The surface we are looking at belongs to a bacterial NUDIX domain-containing protein. Our binder, a small helical protein, covers an exposed loop, the strands beside it and the end of a helix, a patch that mixes greasy side chains, open backbone and a few charges. Every structure and every effect on binding that follows is a computer prediction, and nothing has been measured.

Here is the target: MQRQYPNYPIPAVSGLIINPQGEVLLVQRAHEPGKGQWSLPGGMVNLGETLQQALRREVEEECGIKIEVIKLLAAFDRIFRDDKGSINYHYVVINFLCRWKSGLLCTGSDSKDARWYRPEELSMLDITPGVGEFILQTYAEENIK

And here is the starting binder: DPEVEESARQMRELIELFLEQGDYSLAKNAARYLEQFLNGDPETQARFIAAGKPAYAAHMKEAEEERRRRQ

Co-folded model of the target and the binder:
């Protein structure tokens, strides 16, 4: 599957994953687009997977944990252009609210780092634009403590 | 460092637990976690300890509850 300069938007998933301490899981991207930024874990949907299957797989591969998928939260357009204005990445990302279920948080090859954060700590991060606001809104709407 | 040693012991105990449960992916990941922990600088180790303690406690509690359900 071609990630750069695709012929069609690419379906992807991400998770807003909460642990029992009320912290959210963020990953630091190792690759473009957005290299070095903190964002929500996720990845592309493989042929034959449901959205939830893809999310569980990506989180286990990237973060080493198993999750419980609770509900759909949002859909995002992630569209990136090169210096000439051509679209070099285009993802449609479906995001789910999730809870940590088991495992120790550990990074895979696709991330520089993965960490649990309190929502109060998000302002200290180079976070993907819009992600911090989405997390804070979700905490308020879902009454996460 | 006693706190580092205790945390490593807890991580090894988790590896054994996951193997007993047949969850080889979690066991493999826990082994990788332990390796990163032991090779980490003190700040990294402190972070791993803080994150690992609640996970360890949750897993041990669940394992004890599972044993009771089977008896």
């Amino acid at each position: 599957m071609q990630r750069q300069y695709p012929n069609y938007p690419i379906p992807a998933v991400s998770g807003l994953i909460i642990n029992p301490q009320g912290e959210v899981l963020l990953v630091q991207r190792a690759h473009e687009p957005g290299k070095g930024q903190w964002s929500l874990p996720g990845g592309m949907v493989n042929l034959g997977e449901t959205l939830q299957q893809a999310l569980r797989r990506e989180v286990e591969e990237e973060c080493g944990i198993k999750i419980e998928v609770i509900k759909l939260l949002a859909a995002f357009d992630r569209i990136f252009r090169d210096d000439k204005g051509s679209i070099n990445y285009h993802y449609v990302v479906i995001n789910f609210l999730c809870r940590w279920k088991s495992g120790l948080l550990c990074t895979g090859s696709d991330s520089k780092d993965a960490r649990w954060y309190r929502p109060e700590e998000l302002s200290m991060l180079d976070i993907t634009p819009g992600v911090g606001e989405f997390i804070l809104q979700t905490y308020a709407e879902e009454n996460i403590k | 460092d006693p706190e580092v040693e205790e945390s490593a012991r807890q991580m090894r105990e988790l590896i054994e637990l996951f193997l007993e449960q047949g969850d080889y992916s979690l066991a493999k990941n826990a082994a990788r976690y332990l390796e990163q922990f032991l090779n980490g600088d003190p700040e990294t180790q402190a972070r791993f300890i803080a994150a690992g303690k609640p996970a360890y406690a949750a897993h041990m509690k669940e394992a004890e509850e599972e044993r009771r359900r089977r008896q």

The binder's second helix lies along the target's loop at Leu104, Leu105 and Cys106, and its third rests on the target's Trp100. Each candidate is built on the best design so far, the incumbent, and compared with it.

We begin with Ala58Phe, where predicted affinity stays about put. Alanine on the third helix already touches the target's Trp100, and the ring finds no further partner. The binder's Gln36 gains hydrogen bonds to the target's Thr107, with no net benefit. We keep alanine.

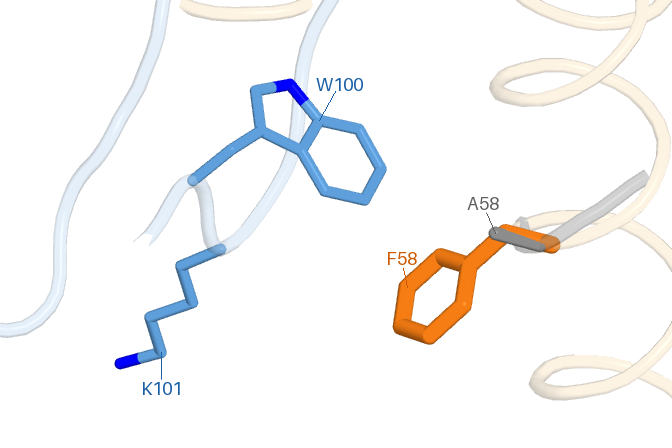
Ala58Phe beside the target's Trp100 and Lys101, with the old side chain gray, the new one orange and target residues blue. The close-ups each come from a single predicted structure, whose polar contacts are dashed; the discussion ignores those that don't recur across predictions.

The binder with Asp23Leu is predicted to fall far short of the incumbent. This loop aspartate sits near the target's like-charged Glu60 but forms a salt bridge with its Lys66. Leucine cannot pair with a charge, which may be why no reliable bound arrangement emerges.

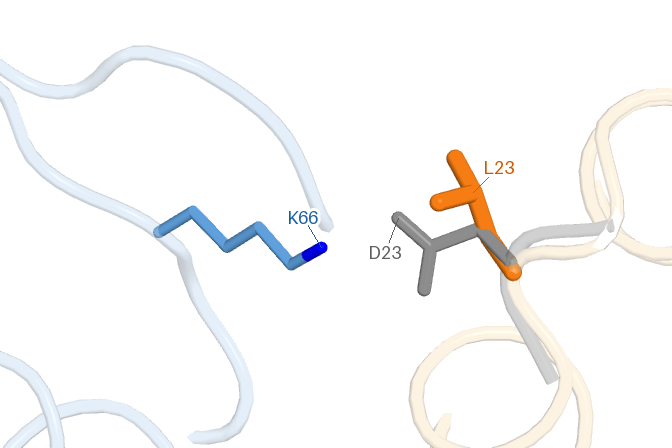
Asp23Leu, laid onto the earlier design's pose, beside the target's Lys66.

In the Phe18Thr variant, the modelled interaction is greatly weakened, and the binder's placement becomes uncertain. Phenylalanine on the first helix only grazes the target's Gly103, so direct contact explains little. Perhaps the ring holds the binder's own helices together.

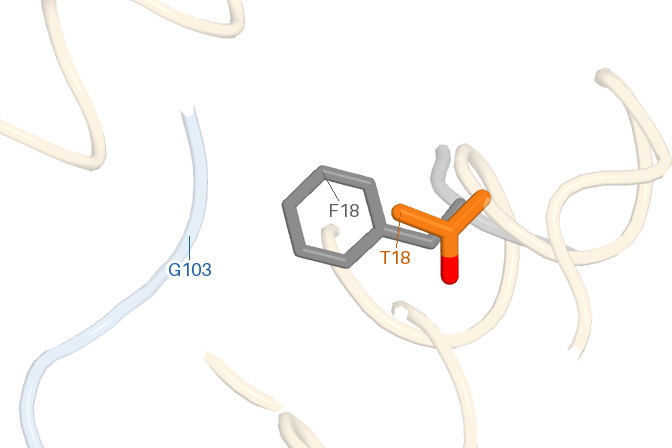
Phe18Thr near the target's Gly103.

Under Ala51Glu, predicted affinity goes up. Alanine on the third helix hardly reaches the target's Trp116, whereas glutamate lies against it, so the added length probably helps. This becomes the incumbent.

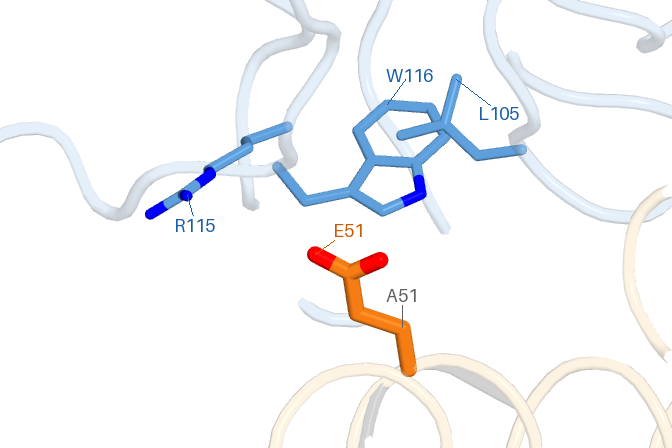
Ala51Glu with the target's Leu105, Arg115 and Trp116.

With Leu26Gln, affinity will probably decrease. Leucine on the second helix rests against the target's Lys66. Glutamine keeps that contact and adds hydrogen bonds to Glu60 and the Gly64 backbone, but these may not repay the cost of taking a polar group out of water.

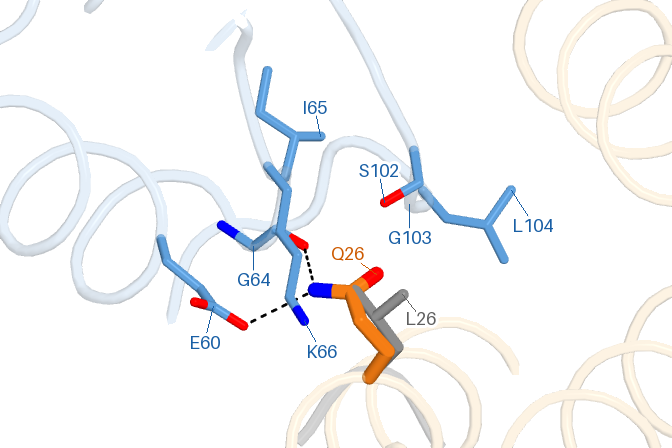
Leu26Gln among the target's Glu60, Gly64, Lys66 and Leu104.

The binder carrying Asn29Ala is expected to underperform the incumbent. Asparagine, a turn further along, hydrogen-bonds to the target's backbone at Gly64 and Leu104. Alanine still touches Gly64 but makes neither bond, and a new one from the binder's Gln36 apparently fails to compensate.

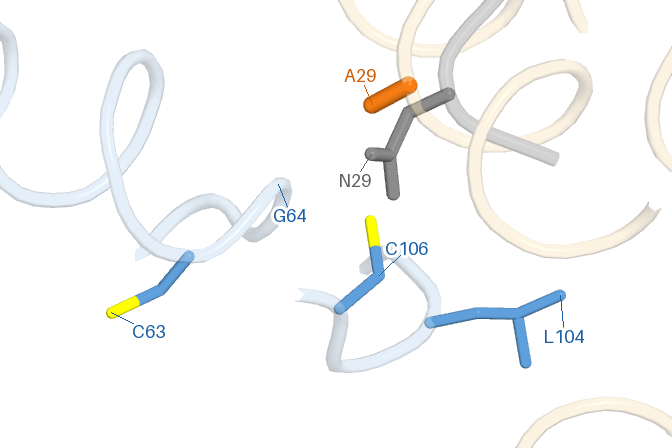
Asn29Ala between the target's Gly64, Leu104 and Cys106.

In the Arg32Trp variant, computed binding is much weaker. Arginine on the second helix leans on the target's Cys106 and hydrogen-bonds to the Thr107 backbone. Tryptophan keeps only the Cys106 contact, and the binder's Tyr33 loses its hold on Leu105 and Cys106, suggesting that the bulky ring disturbs the fit.

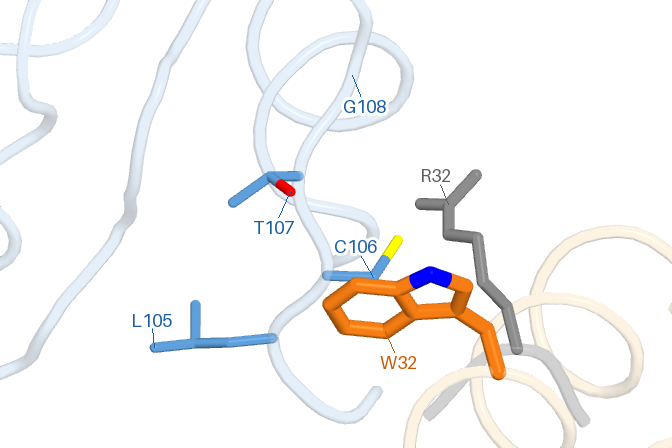
Arg32Trp against the target's loop from Leu105 to Gly108.

Under Glu51Tyr, predicted affinity rises. Where glutamate lay against the target's Trp116, tyrosine spans Leu105, Arg115 and Trp116 and hydrogen-bonds to the Trp116 backbone. A ring with a polar tip plausibly suits this mixed surface. The binder's Asn29 gives up its bond to Gly64 and its Asp23 nears the target's Glu60, yet this is our new incumbent.

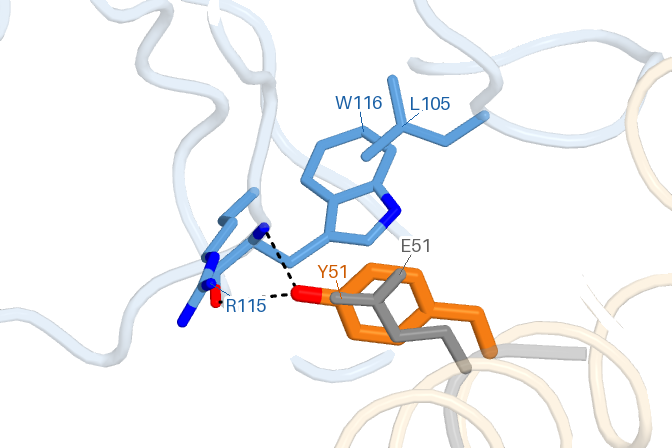
Glu51Tyr with the target's Leu105, Arg115 and Trp116.

In the event of Ala50Arg, affinity will probably drop. This third-helix alanine has no lasting contact with the target, while arginine reaches the target's Glu23 to form a salt bridge. The contacts don't explain the loss, though exposed charge pairs often contribute little.

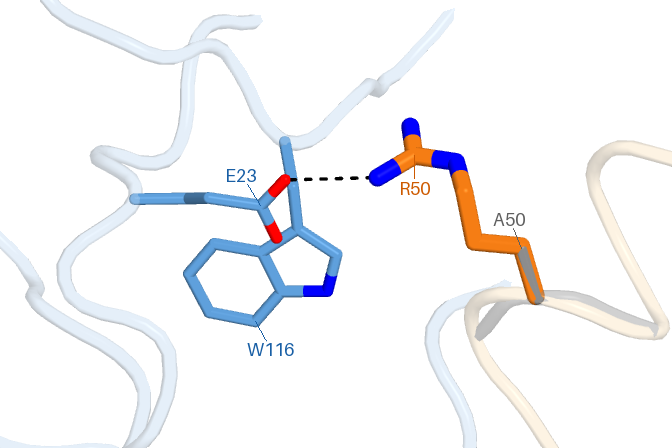
Ala50Arg near the target's Glu23 and Trp116.

The binder with His59Tyr is predicted to trail the incumbent badly. Histidine on the third helix nestles against the target's Trp100 and Ser102 and hydrogen-bonds to the Gly103 backbone. Tyrosine keeps only the bond. Despite new contacts elsewhere, the binder's Tyr51 also loses Arg115 and its bond to Trp116, so the larger ring may shift the whole helix.

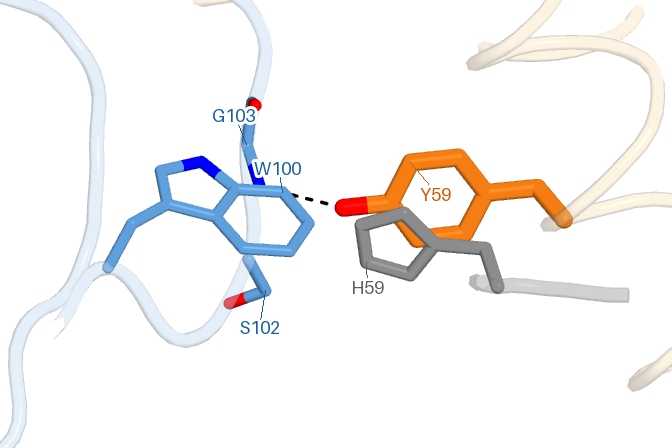
His59Tyr beside the target's Trp100, Ser102 and Gly103.

In the Val4Lys variant, the modelled interaction is sharply weakened. Neither side chain at this first-helix position makes steady contact with the target. The second helix does rearrange its contacts, with the binder's Arg32 leaving the target's Cys106, so the effect is presumably indirect.

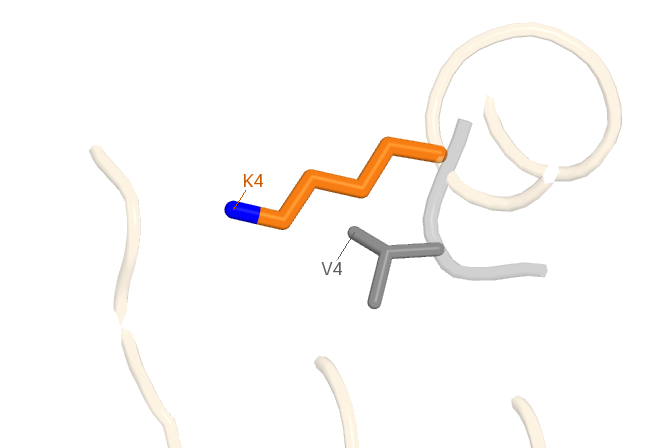
Val4Lys, with no target residue close enough to be drawn.

Under Arg32Lys, predicted affinity goes down. Lysine keeps the charge, the contact with the target's Cys106 and the bond to the Thr107 backbone, so the contacts offer no clear reason. Since tryptophan also fared worse, arginine's particular reach and flat, hydrogen-bonding tip may matter.

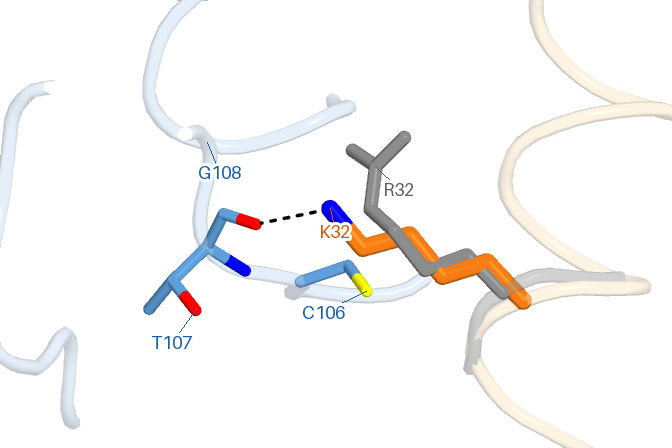
Arg32Lys beside the target's Cys106, Thr107 and Gly108.

With Phe48Tyr, affinity will probably stay about the same. Phenylalanine on the third helix has no consistent target partner, and tyrosine merely brushes the target's Cys106, while the binder's Arg32 loses its bond to Thr107. The incumbent stands.

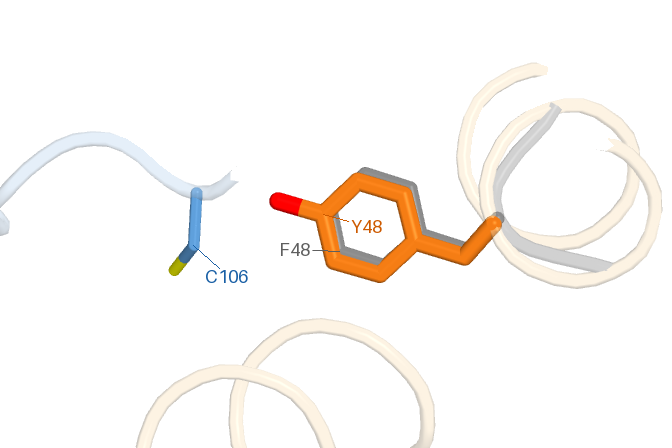
Phe48Tyr near the target's Cys106.

The binder with Glu62Gln roughly matches the incumbent in predicted binding. Neither residue at this third-helix position engages the target, so the charge seems dispensable. The binder's Asn29 regains its bond to Gly64 without evident gain, and we keep glutamate.

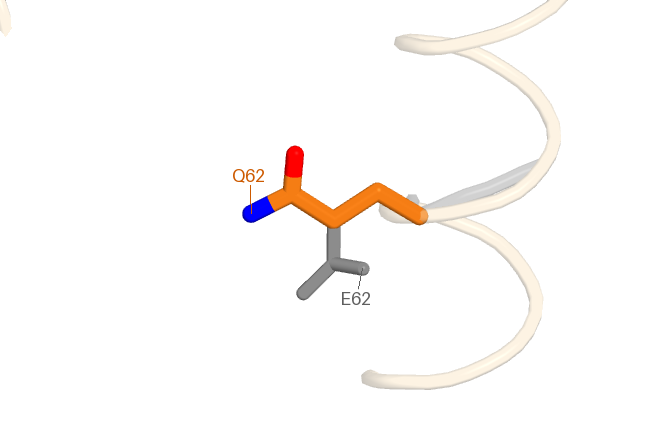
Glu62Gln, with no target residue near enough to be shown.

In the Tyr51Gln variant, the computed interaction is essentially preserved. Glutamine trades tyrosine's broad contact for a hydrogen bond to the target's Leu105 backbone, and the binder's Asn29 again bonds to Gly64. So the ring seems optional: what tyrosine and glutamine share is length and an uncharged group that bonds to backbone. Tyrosine stays.

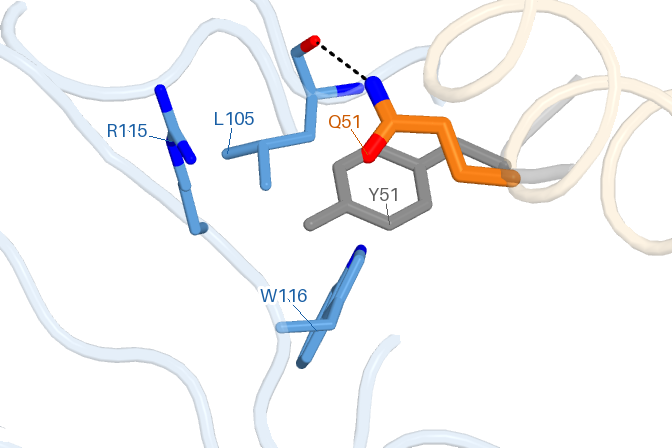
Tyr51Gln with the target's Leu105, Arg115 and Trp116.

Under Pro54Glu, predicted affinity falls steeply, and the binder has no dependable placement. Proline in the third helix rests on the target's Gln21. Glutamate may spoil that contact, or the helix may need proline's rigid backbone geometry.

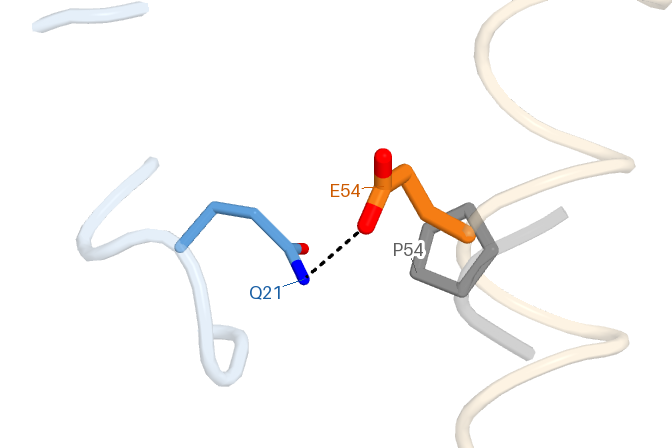
Pro54Glu beside the target's Gln21.

The best design overall, then, differs from the start only by Ala51Tyr, reached by way of glutamate. It is predicted to bind far better than the start, with a confidently modelled interface.

Here is its sequence: DPEVEESARQMRELIELFLEQGDYSLAKNAARYLEQFLNGDPETQARFIAYGKPAYAAHMKEAEEERRRRQ

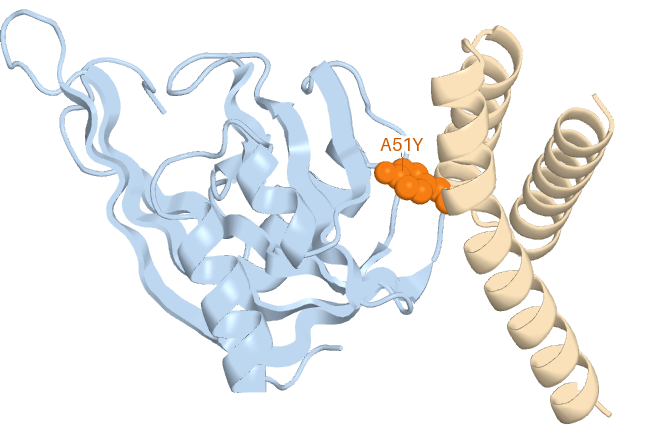
The final complex, with the target pale blue, the binder pale orange and the side chain changed from the start, Tyr51, as orange spheres.

So what does this target want? The predictions favor a long, uncharged side chain at binder position 51, tyrosine or glutamine, that can hydrogen-bond to the target's backbone around Leu105 and Trp116. On the same helix they favor the binder's Pro54 against the target's Gln21, and the compact ring of His59 against its Trp100 and Ser102.

Along the second helix and the loop before it, they favor the binder's acidic Asp23 facing the target's Lys66, greasy Leu26 beside it, small polar Asn29 at the target's Gly64, and Arg32 over its Cys106 and Thr107. The binder's Leu14, Ser25, Tyr33, Arg47 and Ala55 also meet the target, but are untested.

The changes tried at binder positions 48, 58 and 62 make little predicted difference. The predictions argue against bulkier rings at 32 and 59, against adding polar contacts at 26 or 50 for their own sake, and against treating Val4 and Phe18 as free to change just because they make little or no contact with the target.